The target is a hemerythrin-like domain-containing protein from Nocardioides.

Target sequence: MERSTERDLLEELRRHRAELRESMGALEDALAAPAAADRSRWAQRVQAALSEVSGDFRAHIDITEGPRGLYGDVLRTSPRLSGAVDGLTREHALIGDQTDQLLTRLAAPDLNSDVDAVRREGTALLGRLVRHRQRGSDLVFEAYEFDIGGET

Starting nanobody (VHH), numbered sequentially along the chain: QVQLVESGGSLVQPGGSLRLSCAASGRTLSRYDMGWFRQAPGKEREFVAAISWTGSVTNYADSAKGRFTLSRDNTKNTVYLQMNSLKPDDTAVYYCAAGINLLVGGSPSSADYWGQGTQVTVSS

Predicted complex (target, then binder):
């Protein structure tokens, strides 16, 4: 990858990380919102927020694992990081499965939502996403000596 | 560019079985939920089944539960719908679909890509 293309890829990654952080924040807010007055409306809001997280996370996977993506460039320039790349790639599948399982639970037609269970699962998912984003930031710094940011 | 091509639609007797396939082209399909919808004459297109992009989570319409099985093989970019115990009410054009979050609720508006459809007819 040429140096100008590397800068474009890192800028695209920074943008997607910011979008994912925003949708994660919205999910956190939806989970924390009171449910007692209308559990169905609460579940609909959580589902909408989680759908945005799912879409943003899949976009993240495309720019990291995709053709001409970040992970290919990292391995070309810093082959010693292959363990970290493999770990992050496995996390993509695990987080995707957790996201899909929770979305399906929220969409079930016979669901009278167990609010506490959905909150626990959603909070665990957000925690995995936070740790994944930190490990991604660490990878970028190790590969390029570049602080990708976006944790706040 | 994603293109979806269905195959396997046929005429079959009630109680029979049929396997539909959907072959996909495009490097991004492994990141899409995939599924099947169907449309009988004069009716709206309705959800049949969807499978998550990882292949680990499935969702079936009530009319399909227990009779249909959806699977995917990402190494071949293909999804399969095994349909057993077919009934005349299953007669429709079956459409393959791909989309982000297609798994949830199965709305046609959640599909980003559609196939051309394959006819399934269940008649004695």
């Amino acid at each position: 990858m040429e140096r100008s293309t590397e800068r474009d890829l890192l800028e695209e990654l920074r943008r997607h990380r910011a979008e994912l952080r925003e949708s994660m924040g919205a999910l956190e807010d939806a989970l924390a919102a009171p449910a007692a007055a209308d559990r169905s409306r609460w579940a609909q809001r959580v589902q909408a927020a989680l759908s945005e997280v799912s879409g943003d996370f899949r976009a993240h996977i495309d720019i990291t694992e995709g053709p001409r993506g970040l992970y290919g460039d990292v391995l070309r320039t810093s082959p010693r990081l292959s363990g970290a790349v493999d770990g992050l790639t496995r996390e993509h599948a695990l987080i995707g499965d957790q996201t899909d399982q929770l979305l399906t639970r929220l969409a079930a037609p016979d669901l009278n939502s167990d609010v506490d269970a959905v909150r626990r699962e959603g909070t665990a998912l957000l925690g995995r996403l936070v740790r994944h984003r930190q490990r991604g930031s660490d990878l970028v710094f190790e590969a390029y000596e570049f602080d990708i940011g976006g944790e706040t | 560019q994603v293109q979806l091509v269905e195959s396997g639609g046929s005429l079959v007797q009630p109680g029979g079985s049929l396997r539909l396939s959907c072959a996909a082209s495009g490097r991004t399909l492994s990141r899409y939920d995939m599924g099947w919808f169907r449309q009988a004459p004069g009716k709206e297109r309705e959800f049949v089944a969807a499978i998550s992009w990882t292949g680990s989570v499935t969702n079936y319409a009530d009319s399909a539960k227990g009779r249909f099985t959806l699977s995917r093989d990402n190494t071949k970019n293909t999804v399969y719908l095994q349909m057993n115990s077919l009934k005349p009410d299953d007669t429709a054009v079956y459409y393959c679909a791909a989309g982000i979050n297609l798994l949830v609720g199965g709305s046609p508006s959640s599909a980003d890509y559609w196939g051309q459809g394959t006819q399934v007819t269940v008649s004695s």

All structures and binding effects described here come from computation rather than experiment.

Round 1 tries R31K/D33M/S56N on the starting nanobody, and predicted binding is weaker. In CDR1, the swaps exchange one positive side chain for another and remove a negative charge, while in CDR2 a hydroxyl gives way to an amide. Neither design can be placed reliably on the target, so contacts cannot explain the result. The starting design remains the incumbent, the best design so far and the one on which new swaps are made.

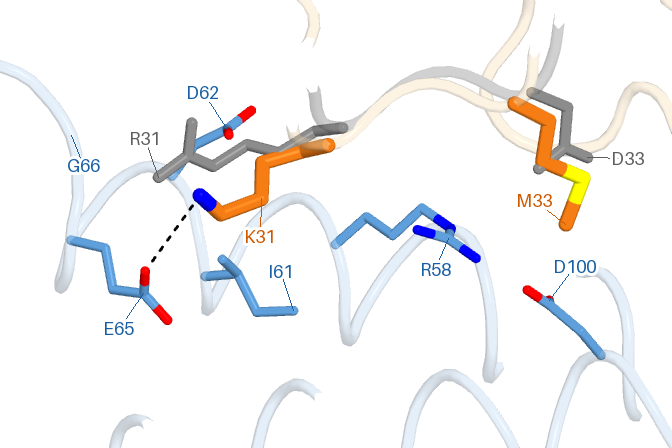
R31K and D33M are shown with target R58, I61, D62 and D100, with old side chains in gray, new ones in orange and target residues in blue. Here and below, any dashes link polar atoms that lie close in one sampled model; the discussion ignores those that don't recur across predictions.

Round 2 makes the single CDR1 swap R31G, which is predicted to be harmful. Glycine removes a long, charged side chain and frees the backbone, but with the binding geometry still uncertain, no particular contact can be blamed. The swap is dropped.

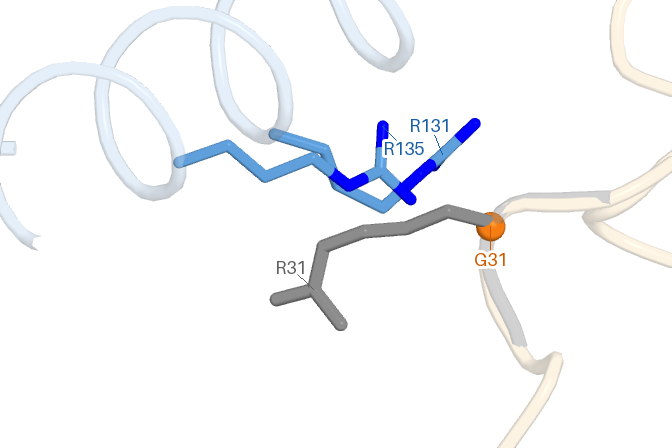
R31G is shown with target R131 and R135, with the old binder laid onto the new pose.

In round 3, I100V in CDR3 leaves predicted binding about the same. Valine keeps the branched shape of isoleucine with one carbon fewer. In the variant's model it rests against target R58 and forms a backbone hydrogen bond with it, whereas the incumbent has no dependable placement. These contacts bring no clear advantage, so the binder keeps I100.

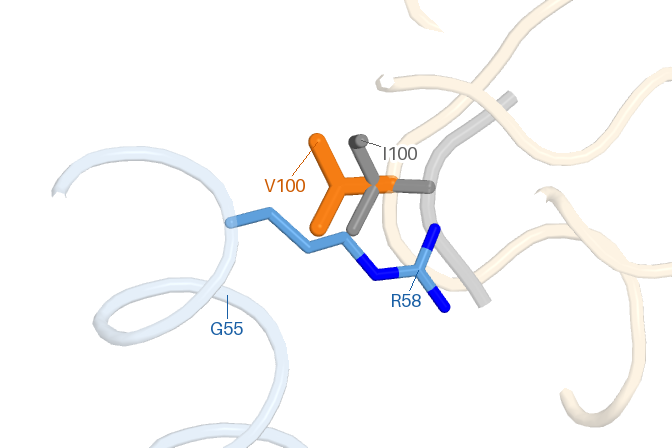
I100V is shown beside target G55 and R58.

Round 4 tests G105A, also in CDR3, and the modelled interaction gets weaker. Alanine adds a methyl group and restricts the backbone, but neither design settles convincingly on the target, which leaves the cause open. The incumbent stays.

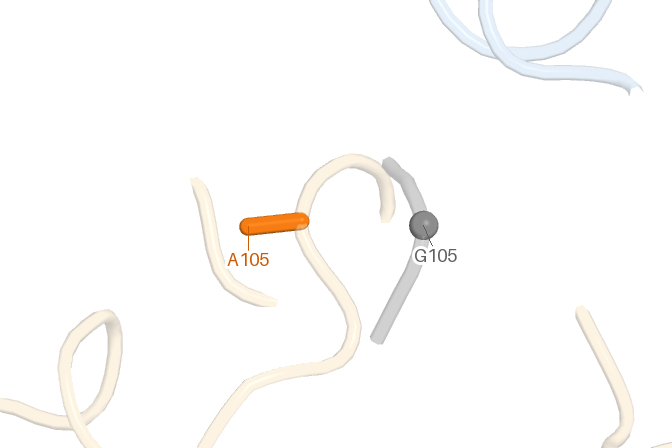
G105A is shown with no target residue close enough to be drawn.

Round 5 combines D33N/S56G/L103I, one swap in each CDR, and the variant is predicted to bind worse. The swaps neutralize a charge, remove a hydroxyl and move a hydrophobic branch closer to the backbone. There is again no trustworthy complex in which to examine them, and none is kept.

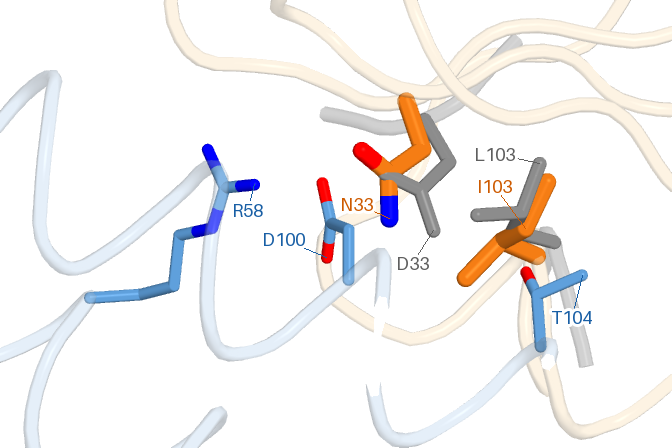
The binder's D33N and L103I are shown with target R58, D100 and T104.

Round 6 shortens a CDR3 side chain with L103A, and predicted binding is far stronger. The alanine has no consistent contact with the target, yet the nanobody now takes a defined position against the target's helices. Binder R31 meets target R58 and D62, while binder S52, W53, T54 and S56 hydrogen-bond to target D100. Since both leucine and isoleucine at binder position 103 have appeared only in designs that fared worse, one inference is that bulk here hinders the loop from seating. The L103A variant becomes the incumbent.

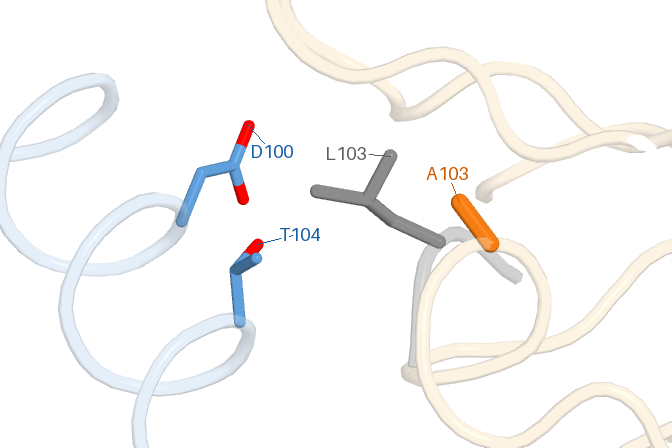
The binder's L103A is shown with target D100 and T104.

Round 7 adds T54K/L102W, a pair predicted to weaken binding greatly. In the incumbent, T54 of CDR2 lies against target G96 and hydrogen-bonds to target D100, while L102 of CDR3 has no regular partner. With both side chains enlarged, the nanobody loses its defined placement. This round cannot say whether one swap or the combination is responsible, and the pair is set aside.

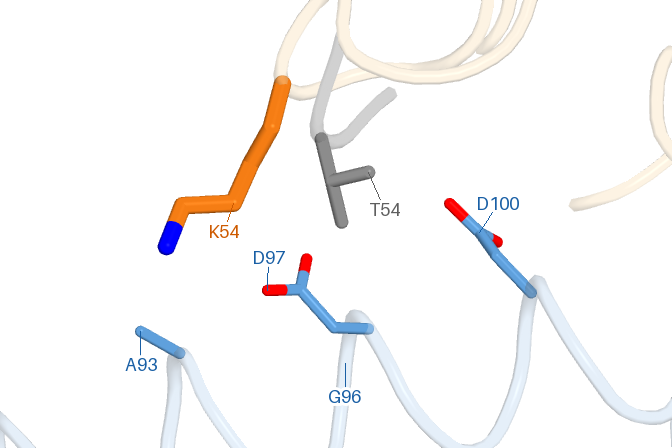
T54K is shown with target A93, G96, D97 and D100, with the variant laid onto the earlier design's pose.

With I100L in round 8, the modelled interaction gets weaker. The CDR3 isoleucine fits against target G55 and R58. Leucine keeps the backbone hydrogen bond to R58 but loses that packing, and a new hydrogen bond from binder T54 to target D97 does not make up the difference. Leucine and isoleucine are the same size, so branching near the backbone may be what suits the shallow surface at a helical glycine. Isoleucine stays.

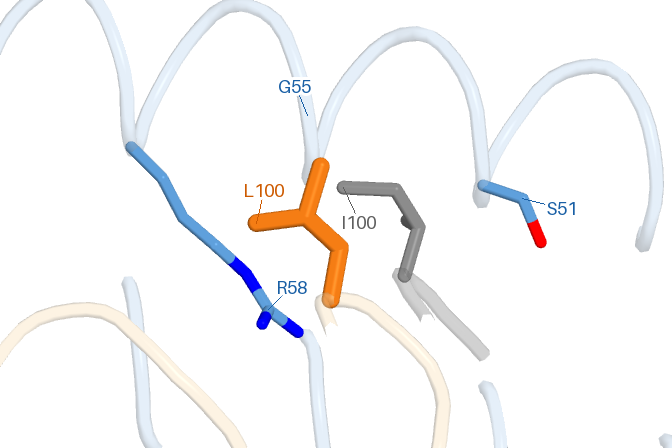
I100L is shown with target S51, G55 and R58.

Round 9 tries S56N alone, and it is predicted to be harmful. The CDR2 serine hydrogen-bonds to target D100, whereas asparagine finds no lasting contact. Binder S52 also loses its bond to D100, and binder R31 and T54 stop packing against target R58 and G96, respectively. The longer amide probably fits poorly where a small hydroxyl serves, disturbing its neighbours. The incumbent is unchanged.

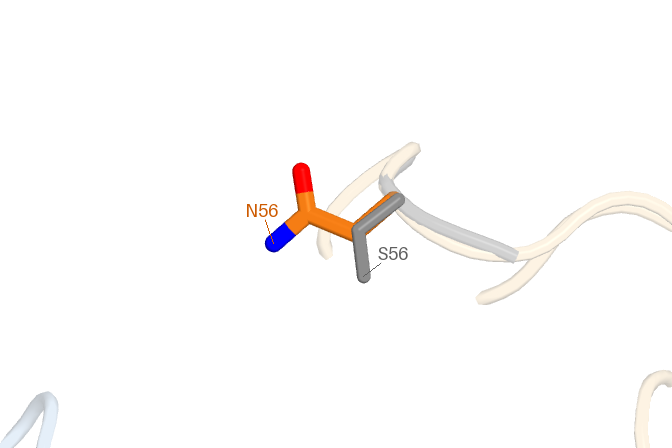
S56N is shown with the old binder laid onto the new pose and no target residue near enough to be drawn.

Round 10 brings R31L/I100L/L102W, and predicted binding is weaker. Binder L31 gives up arginine's salt bridge to target D62, but keeps the backbone hydrogen bond to target R58 and lies against R58, I61 and D62. In CDR3, L100 and W102 only graze target R58. The nanobody shifts, and its V104 comes away from target L103. The lost packing at binder position 100 echoes round 8, although the other swaps may contribute. All three are discarded.

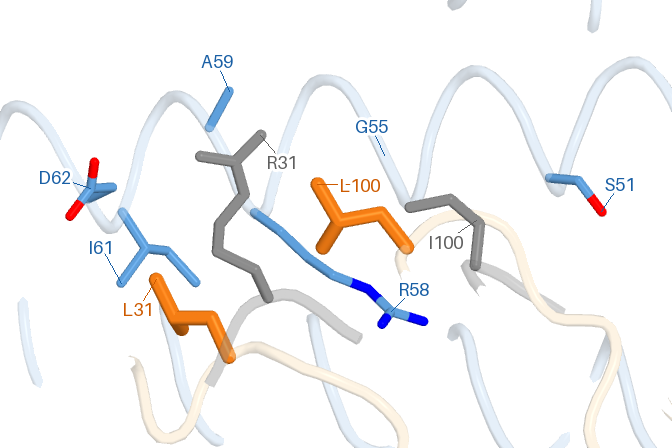
R31L and I100L are shown with target G55, R58, I61 and D62.

Round 11 tests R31L/T54K/L102W, which is predicted to be harmless but no real help. Binder L31 sits against target I61 and D62. Binder K54 trades threonine's hydrogen bond to target D100 for a salt bridge with target D97, and W102 has no stable contact. Binder S56 gains packing on target D100 and backbone hydrogen bonds to D100 and T104. Against this, binder R27 and position 31 lose their salt bridges to target D62, and binder W53 and V57 lose their contacts with D100.

Gains and losses appear to cancel, and the incumbent stays. Only R31L separates this variant from the much poorer one of round 7, so leucine is predicted to help in this background.

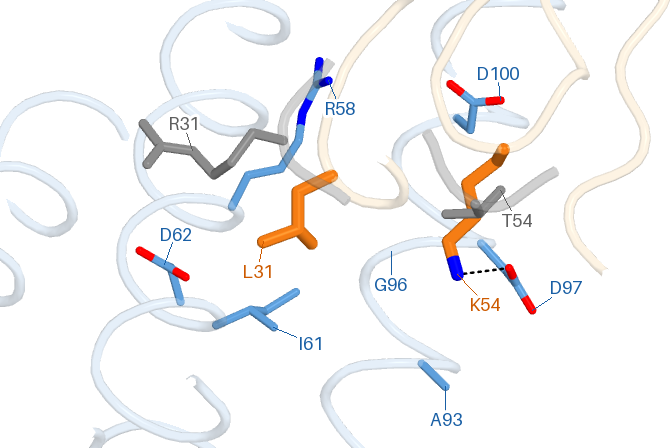
R31L and T54K are shown with target R58, I61, D62, G96, D97 and D100.

Round 12 introduces S52G/S56I/N101R, and the variant is predicted to bind far worse. Each swap replaces a hydrogen-bonding residue: S52 and S56 of CDR2 bond to target D100, and N101 of CDR3 bonds to target S51. No reliable complex remains. Neither glycine nor isoleucine can offer a hydroxyl to the aspartate, which is a plausible cause, but the long arginine may also interfere. The set is rejected.

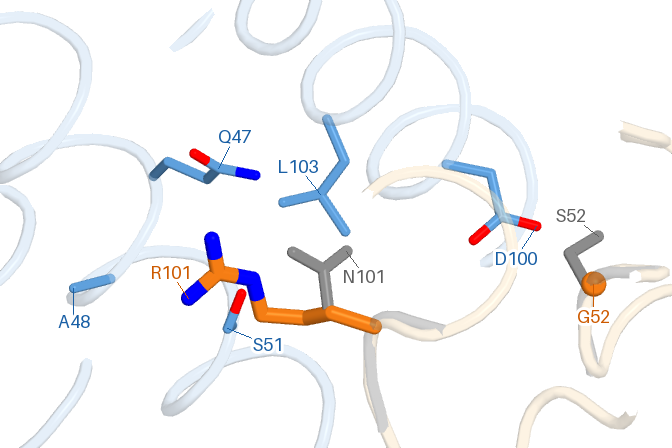
N101R and S52G are shown with target Q47, S51, D100 and L103, with the variant laid onto the earlier design's pose.

In round 13, R31L/T54K is predicted to strengthen binding. Binder L31 retains the backbone hydrogen bond to target R58 and nestles against R58, I61 and D62, with I61 offering a hydrophobic partner. Binder K54 stretches over target G96, D97 and D100 and forms a salt bridge with D97, a natural match for this acidic patch. Binder S56 again gains packing on target D100 and backbone bonds to D100 and T104, while binder W53 and V57 lose their D100 contacts.

This variant becomes the incumbent. It differs from round 11 only in lacking L102W, which suggests that the tryptophan carries a cost in that setting.

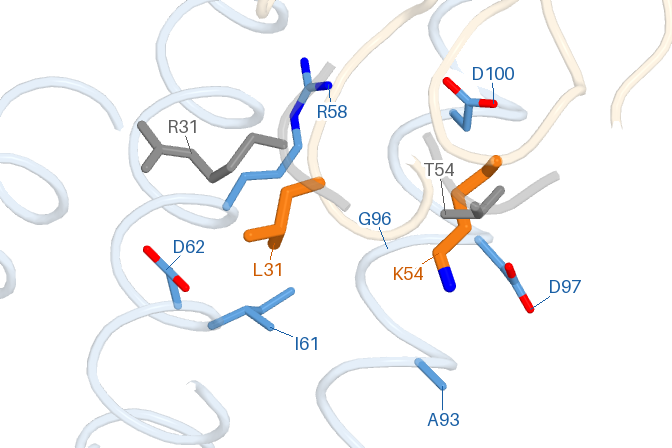
R31L and T54K are shown among target R58, I61, D62, A93, G96, D97 and D100.

Round 14 applies W53L/V57I/N101Y, and the modelled interaction gets much weaker. In the incumbent, W53 of CDR2 spans target R58, I61 and G96, binder V57 touches target L103 and T104, and binder N101 rests on target S51. The variant docks differently: its Y101 engages target G87, L88, E91 and R135, its L53 just brushes target R90, and its I57 has no persistent partner. Losing the broad tryptophan ring may loosen the original site, though these swaps are not tested separately. The incumbent holds.

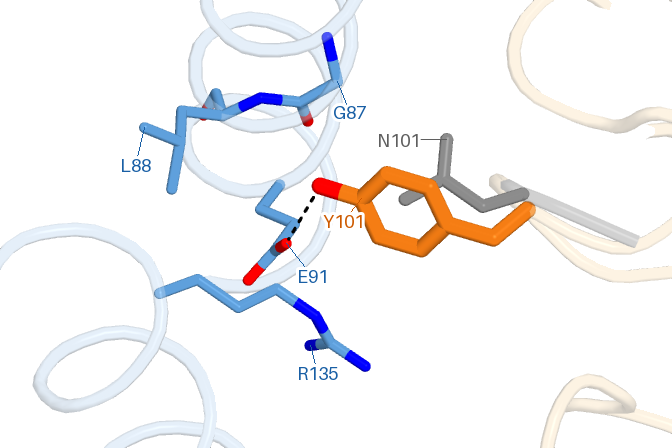
N101Y is shown with target G87, L88, E91 and R135, with the old binder laid onto the new pose.

Round 15 changes CDR3 with L102W/G105L/G106S, a set predicted to be helpful. Binder W102 now packs against target L103, a hydrophobic contact that the leucine it replaces does not make. Binder positions 105 and 106 have no sustained target contact before or after. Binder N101 trades packing on target S51 for a hydrogen bond to target E52, and target D100 gains a hydrogen bond from binder W53 and a backbone one from K54. Binder V57 and V104 lose their packing on target L103 and Q47, respectively.

Earlier variants with W102 bring no gain, so replacing the flexible glycines may shape the loop to make use of the ring. The credit belongs to the set, which is carried forward as the new incumbent.

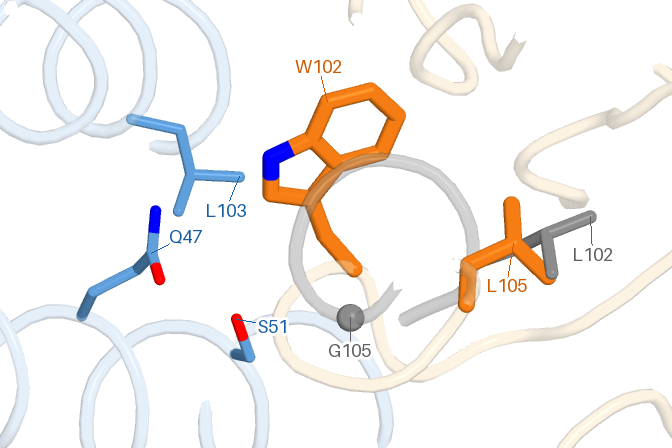
L102W and G105L are shown with target Q47, S51 and L103, with the old binder laid onto the new pose.

Round 16 makes the single CDR2 swap S52G, and predicted binding is far weaker. The serine's hydrogen bond to target D100 disappears, as do the bonds that binder W53, K54 and G55 make to the same aspartate. Binder V57 regains contact with target L103, which is little compensation. The serine probably both binds D100 and helps hold the loop around it, so S52 stays.

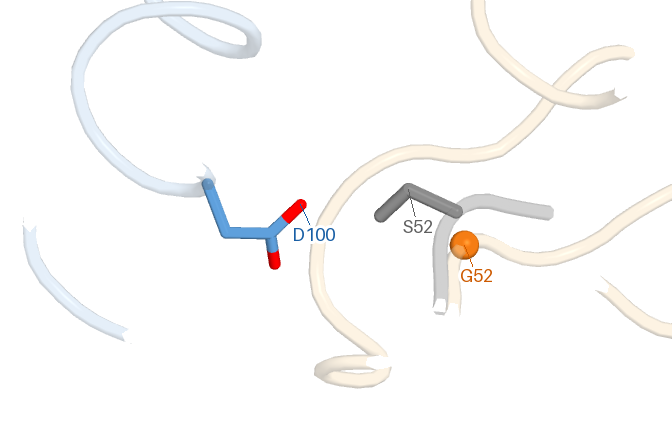
S52G is shown beside target D100.

The best design overall is the incumbent from round 15, which carries R31L/T54K/L102W/L103A/G105L/G106S. It is predicted to bind far better than the start, with a confidently modelled interface.

Final sequence: QVQLVESGGSLVQPGGSLRLSCAASGRTLSLYDMGWFRQAPGKEREFVAAISWKGSVTNYADSAKGRFTLSRDNTKNTVYLQMNSLKPDDTAVYYCAAGINWAVLSSPSSADYWGQGTQVTVSS

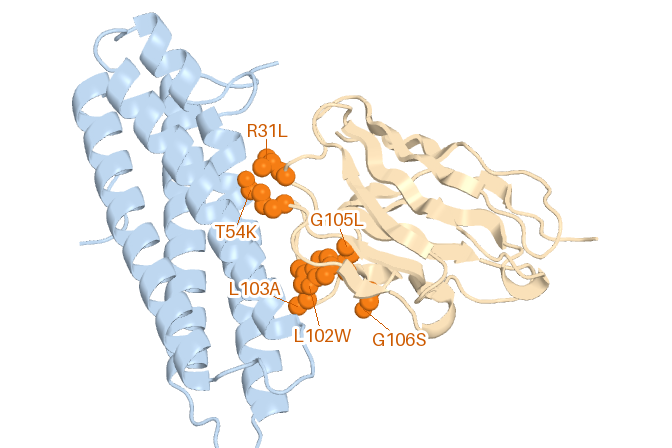
The whole final complex is shown with the target in pale blue, the binder in pale orange and the side chains that differ from the start as orange spheres.

For this target, the predictions favor a CDR2 that surrounds target D100 with hydrogen bonds. That means small hydroxyl side chains at binder positions 52 and 56, supported by backbone bonds from positions 54 to 56. The favored loop also has a broad tryptophan at 53, reaching target R58, I61 and G96. A lysine at 54 pairs with target D97, and is favored together with a binder leucine at 31 against target I61 and D62. Nearby, binder R27 and D33 supply opposite charges for target D62 and R58, respectively.

In CDR3, the predictions favor a small alanine at 103, which in the final model touches target Q47 and makes a backbone hydrogen bond to target S51. They also favor isoleucine at 100 against target G55 and a compact polar residue at 101 near target E52. Tryptophan at binder position 102 covers target L103, but appears in an improved design only alongside L105 and S106. The changes to avoid are removing the binder's hydroxyls at 52 or 56, putting leucine at 100, and restoring bulk at 103. Shrinking 53 or enlarging 101 also looks risky, though that evidence comes only from combined swaps.